Designing a minibinder for a DUF4265 protein

A phenylalanine sits on one of this target's helices, offering an aromatic ring amid leucines, valines and many charged side chains. It belongs to the binding site on a DUF4265 domain-containing protein from Pseudomonadota, and our design is a helical minibinder of 93 residues. Every structure and outcome here is computed, and none has been measured in the lab.

The target sequence: MPQAMAQRAYSLPADPLSLVEALSRLREQGWSHELQLAVLAAGDPEFAYRLAHEAPEAELESLEAIILRSNDLRIVFDFAVVKGERGGDVSRLEDAIVESGDGGLMVLFAADVEGADIDRIEAALRALPDAKFLRHLELELHQREWNR

The starting binder: GREERRREWAAALERFLASVRGLPAGDVERLERLFRDFLEEFARISASSDSDEARDAADDTGLSIARVLRQQSGGRDASRRAARMYLELKALV

Co-folded model of the target and the binder:
Amino acid sequence: MPQAMAQRAYSLPADPLSLVEALSRLREQGWSHELQLAVLAAGDPEFAYRLAHEAPEAELESLEAIILRSNDLRIVFDFAVVKGERGGDVSRLEDAIVESGDGGLMVLFAADVEGADIDRIEAALRALPDAKFLRHLELELHQREWNR
Amino acid sequence: GREERRREWAAALERFLASVRGLPAGDVERLERLFRDFLEEFARISASSDSDEARDAADDTGLSIARVLRQQSGGRDASRRAARMYLELKALV
């Protein structure tokens, strides 16, 4: 039994879903609403991201709440790439990236996340004291147009 | 200290080279050059105690590496790798 389960020996029936178990269920049986609810109940951002990444059927809006509450910009970005690829609304994830003030993440969001609001990101970068991020945004947008 | 920081940089370079080993040799050479140039520039900047200049170098290098990674392959893996490398470089500063 994994060390984390051993740490909570009395509560093992209350913590039955580990990441390993969740991924094993997903691999063996595919996505199910029951698995989705178990991941939501766990409230773990890594579980939420992994479910979204591995299962095309995942219901992303409820998983997104977990992602946003994490305050982890890495997992917010990763989830936004998944959601945008599937045509979802990435505006709340974009809010988190813009509100972070990290100009580099804003540039990468514009470059990599389908559905990103390029005009909004450009305006946010113009508000930063450091002009180099606008230069990088121009490079990424030029590259996208060239690669079309 | 300074020796410990240099060991951290060497470890970071090793992790970076391992993560890009599967790319075409020309791209690996370009990425290695970008990362090594950053480490040399960062060492010079750190000697002058100019933290703003160090942050600028990390930003520029991180975004340049991200651009090379994206050119090699699209999709979620390339985007995730690019964002993680950008953030890892900033953590060194």

That phenylalanine is the target's Phe77. The binder's fourth helix lies against it, while its third helix runs past the target's Lys132, Phe133 and His136. Each mutant carries one mutation and is compared with the current lead, the best design so far, which at first is the starting binder.

1. Q: What happens when the binder's Arg76 changes to Lys? This fourth-helix arginine rests against the target's His53, Val81 and Val82 and forms a salt bridge with Glu85, near the like-charged Arg86. A: Predicted binding is unchanged, and the starting design stays. Lysine keeps the same contacts, probably because it too offers a long hydrocarbon stem with a positive tip.

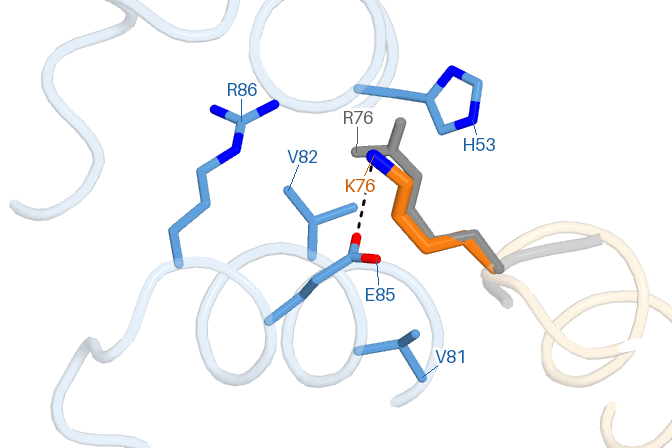
Arg76 to Lys, with the old side chain in gray, the new one in orange, and the target's His53, Val81, Val82, Glu85 and Arg86 in blue. Only one of the repeated predictions is pictured each time, with dashes for its possible hydrogen bonds; some don't hold up in repeat predictions, and the text doesn't count them.

2. Q: On the binder's third helix, Arg67 only grazes the target's Leu139, Glu140 and Gln143. How does Arg67 to Leu fare? A: It ranks lower and is dropped. Leucine settles against Glu140, and the binder's Ala66 picks up the target's Leu108. The likely problem is a greasy side chain beside a carboxylate that it cannot hydrogen-bond with.

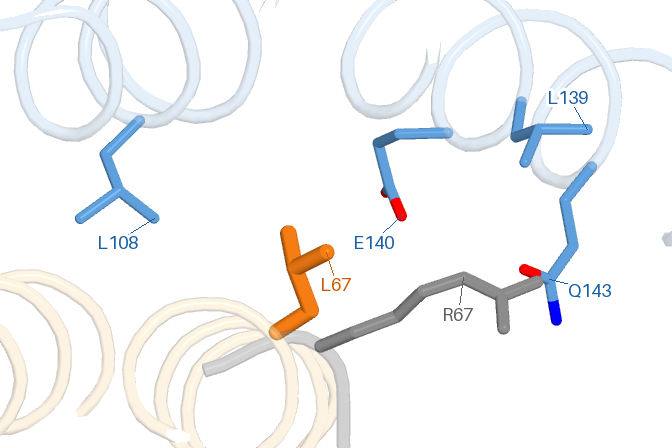
Arg67 to Leu, with the target's Leu108, Leu139, Glu140 and Gln143.

3. Q: The binder's Ser79, on the fourth helix, touches the target's Val81 and hydrogen-bonds to Asp112. What does Ser79 to Thr do? A: The mutant ranks about the same and is not kept. Threonine still touches Asp112 but loses the hydrogen bond and the Val81 contact, which suggests that neither is essential.

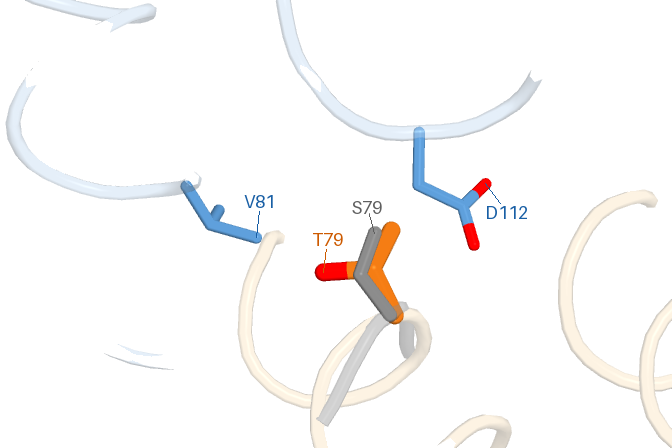
Ser79 to Thr, beside the target's Val81 and Asp112.

4. Q: What about Arg76 to Val, at the binder position that covers the target's His53, Val81 and Val82 and pairs with Glu85? A: The ranking holds steady, so arginine stays. Valine keeps the histidine and valine contacts while shedding both the Glu85 attraction and the nearby positive charge of Arg86. Those effects may offset each other, and a new salt bridge from the binder's Arg80 to the target's Asp78 may also compensate.

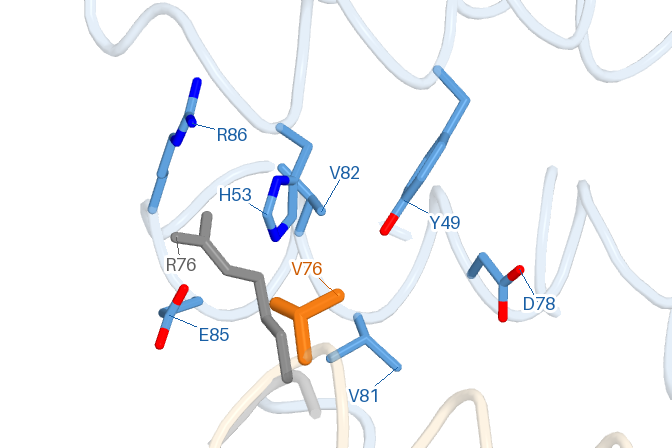
Arg76 to Val, with target residues including His53, Asp78, Val81, Val82 and Glu85.

5. Q: The binder's Ala83, also on the fourth helix, sets its methyl group against the target's Phe77. Where does Ala83 to Val rank? A: Higher, and it becomes the current lead. Valine meets the same ring, and the binder's Arg67 now leans on the target's Leu139. A somewhat larger nonpolar side chain plausibly covers the phenylalanine more fully.

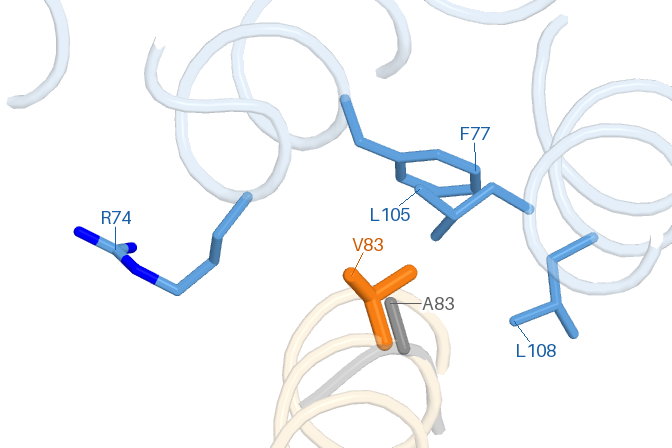
Ala83 to Val, among the target's Arg74, Phe77, Leu105 and Leu108.

6. Q: The binder's Asp59, on the third helix, lies against the target's Phe133 and forms a salt bridge with Lys132, close to the like-charged Asp130. What follows from Asp59 to Arg? A: Predicted binding is reduced, and aspartate stays. Arginine retains only the Phe133 contact. Losing the attraction to Lys132 apparently costs more than escaping Asp130 saves.

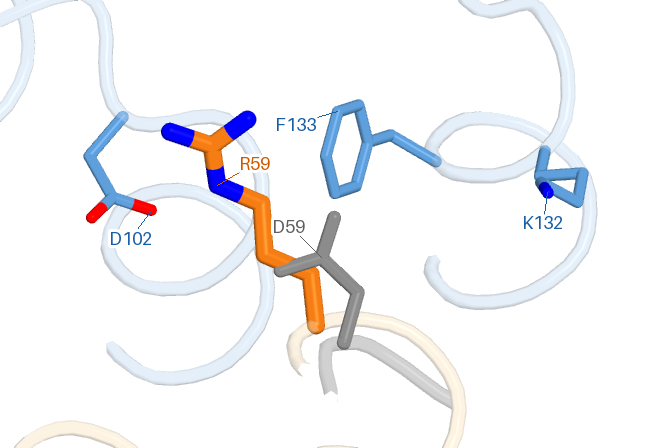
Asp59 to Arg, with the target's Asp102, Lys132 and Phe133.

7. Q: In the current lead, the binder's Arg76 keeps its earlier contacts and also hydrogen-bonds to the backbone of the target's His53. How does Arg76 to Gln compare? A: It ranks level, leaving the lead in place. Glutamine hydrogen-bonds to His53 and Glu85 and still covers Val81 and Val82, while the binder's Arg67 slips off the target's Leu139. A positive charge seems optional at position 76.

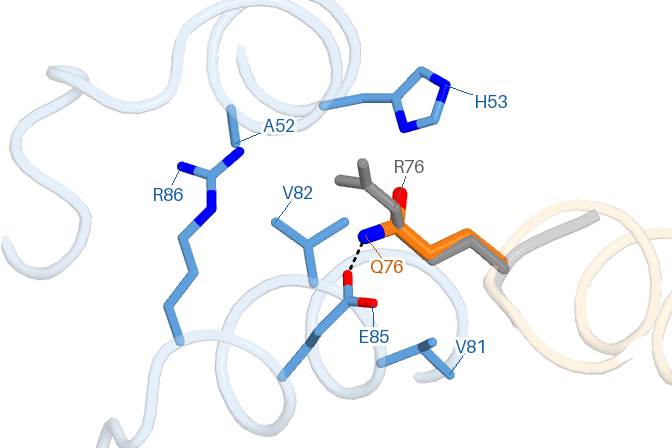
Arg76 to Gln, near the target's His53, Val81, Val82, Glu85 and Arg86.

8. Q: The binder's Ser79 now contacts just the target's Asp112, to which it hydrogen-bonds. What is the effect of Ser79 to Met? A: Predicted binding hardly moves, and serine is retained. Methionine gives up the hydrogen bond but lies against both Asp112 and Val81. Taken with threonine, this suggests a position that accepts quite different sizes and polarities.

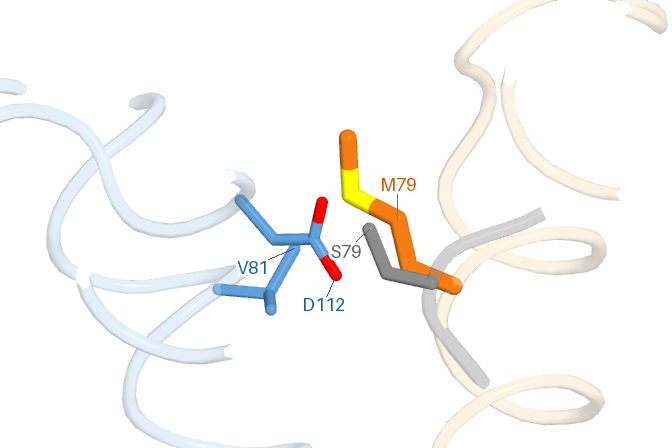
Ser79 to Met, next to the target's Val81 and Asp112.

9. Q: The binder's Val83 touches only the target's Phe77. How does Val83 to Trp turn out? A: This mutant ranks worse and is set aside. Tryptophan reaches Arg74 and Asp78 as well as Phe77, even hydrogen-bonding to Asp78, and the binder's Arg70 comes to rest on the target's Asp112. The added contacts do not explain the drop, though the bulky ring may be awkward to fit.

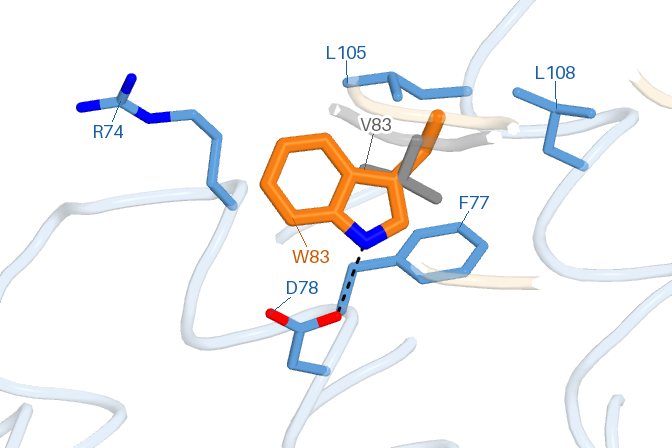
Val83 to Trp, with the target's Arg74, Phe77, Asp78, Leu105 and Leu108.

10. Q: And Val83 to Ile, at the same binder position facing the target's Phe77? A: The two rank about equally, so valine stays. Isoleucine keeps Phe77 and extends to Leu105. A medium-sized, branched side chain appears to be enough here, with no clear reward for the extra reach.

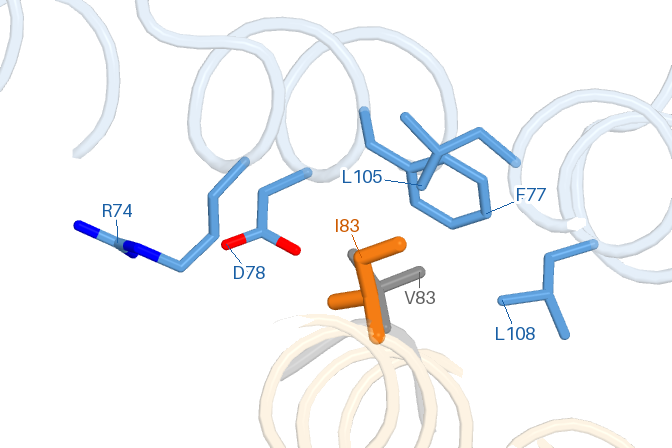
Val83 to Ile, among target residues including Phe77, Leu105 and Leu108.

11. Q: What comes of Arg76 to Ile, replacing the binder residue that bonds with the target's His53 and Glu85 and covers Val81 and Val82? A: Predicted binding is again unchanged, as is the lead. Isoleucine touches all the same neighbors without a hydrogen bond or salt bridge. Every residue tried here covers His53, Val81 and Val82, so that coverage may matter more than the chemistry of the tip.

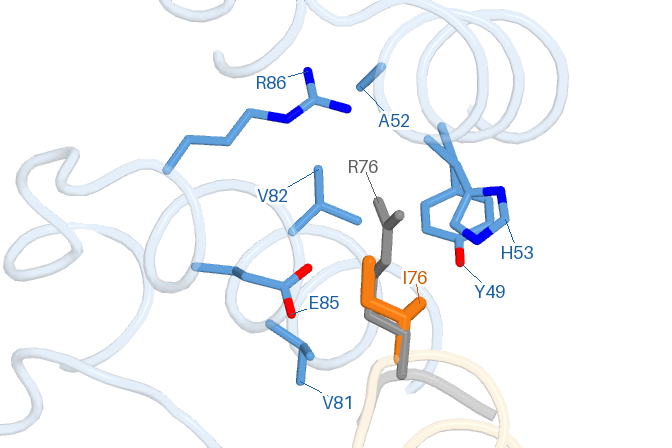
Arg76 to Ile, with target residues including His53, Val81, Val82 and Glu85.

12. Q: The binder's Tyr86, on the fourth helix, lies across the target's Gly104, Leu105 and Leu108, hydrogen-bonding to Asp102 and to the Gly104 backbone. What does Tyr86 to Val do? A: It ranks far lower and is discarded. Valine makes no lasting contact with the target, and the binder's Asp59 now sits near the target's Asp102 instead of Asp130. Valine is presumably too short to reach the nonpolar patch, and it has no hydroxyl for Asp102.

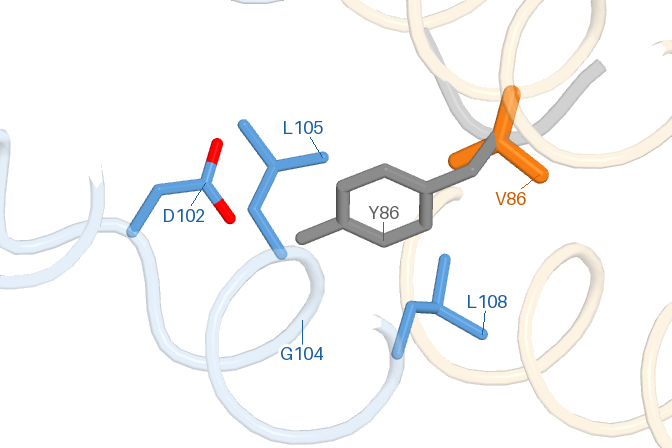
Tyr86 to Val, with the target's Asp102, Gly104, Leu105 and Leu108.

13. Q: Trp9 sits on the binder's first helix and has no consistent contact with the target. How does Trp9 to Tyr fare? A: Predicted binding is greatly improved, making this mutant the current lead. Tyrosine stays clear of the target too, and the binder's Arg67 loses its contact with the target's Leu139. The interface contacts do not account for the gain. One possibility is that the smaller ring changes how the binder's own helices fit together.

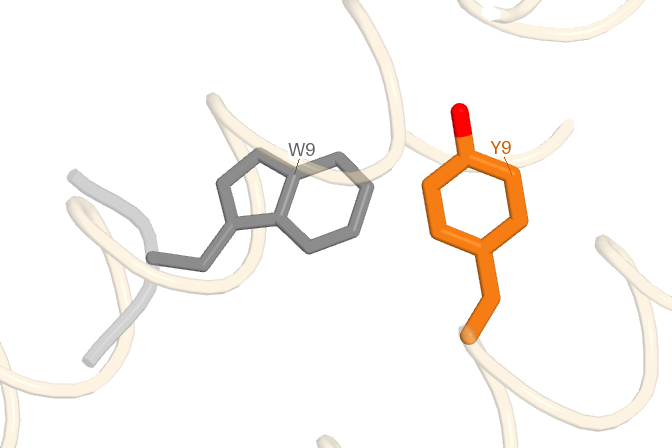
Trp9 to Tyr, with the old binder laid onto the new pose and no target residue close enough to be drawn.

14. Q: The binder's Arg67 now rests against the target's Glu140 and Gln143. What happens with Arg67 to Asn? A: The mutant ranks about the same, and arginine remains. Asparagine hydrogen-bonds to both target residues. Since leucine ranks lower here, although in an earlier lead, the position seems to prefer a polar side chain without needing a charged one.

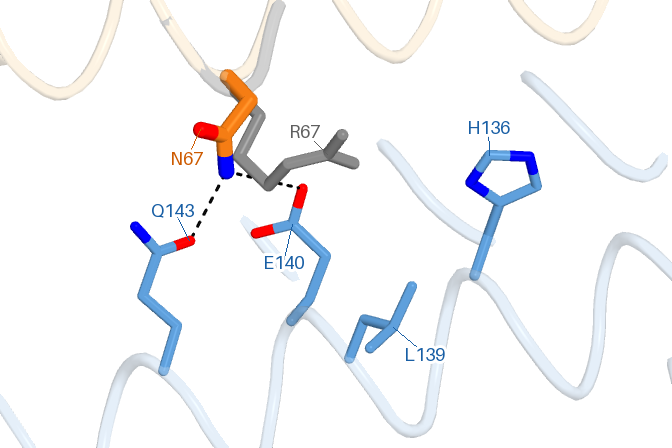
Arg67 to Asn, near the target's His136, Leu139, Glu140 and Gln143.

15. Q: The binder's Tyr86 still hydrogen-bonds to the target's Asp102 and covers Gly104, Leu105 and Leu108. Where does Tyr86 to Met land? A: It ranks lower, so tyrosine stays. Methionine keeps the nonpolar patch but loses Asp102. The binder's acidic residues also rearrange: Asp59 leaves the target's Lys132 and nears Asp102, while Asp60 takes up a salt bridge to that lysine and Asp56 gains a backbone hydrogen bond with it. Reach alone seems insufficient, and tyrosine's ring and hydroxyl may both contribute.

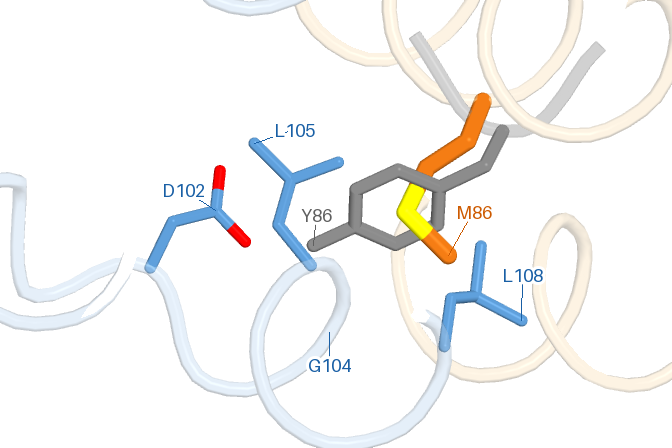
Tyr86 to Met, with the target's Asp102, Gly104, Leu105 and Leu108.

The best design overall is mutant 13, which carries Ala83 to Val and Trp9 to Tyr. It ranks far higher than the starting binder, and its interface is predicted with confidence.

Its sequence: GREERRREYAAALERFLASVRGLPAGDVERLERLFRDFLEEFARISASSDSDEARDAADDTGLSIARVLRQQSGGRDASRRAVRMYLELKALV

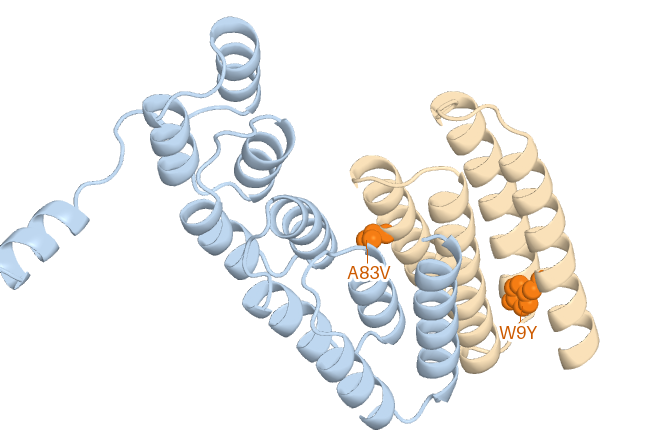
The final complex, with the target in pale blue, the binder in pale orange, and the side chains that differ from the start as orange spheres.

So what does this target want? The predictions favor a tyrosine at binder position 86, spanning the target's Gly104, Leu105 and Leu108 and bonding to Asp102. They favor valine or isoleucine at 83 against the target's Phe77, aspartate at 59 opposite its Lys132, and a polar residue at 67 beside its Glu140 and Gln143. Away from the interface, they strongly prefer tyrosine to tryptophan at binder position 9, while positions 76 and 79 accept every substitution tried.

The modelled interface also has the binder's Leu63 and Leu87 on nonpolar target side chains, and its Asp56, Arg70 and Arg80 in salt bridges, though none of these is tested by mutation. The choices the predictions disfavor are valine or methionine at 86, a residue as small as alanine or as bulky as tryptophan at 83, leucine at 67, and arginine at 59 facing the target's lysine.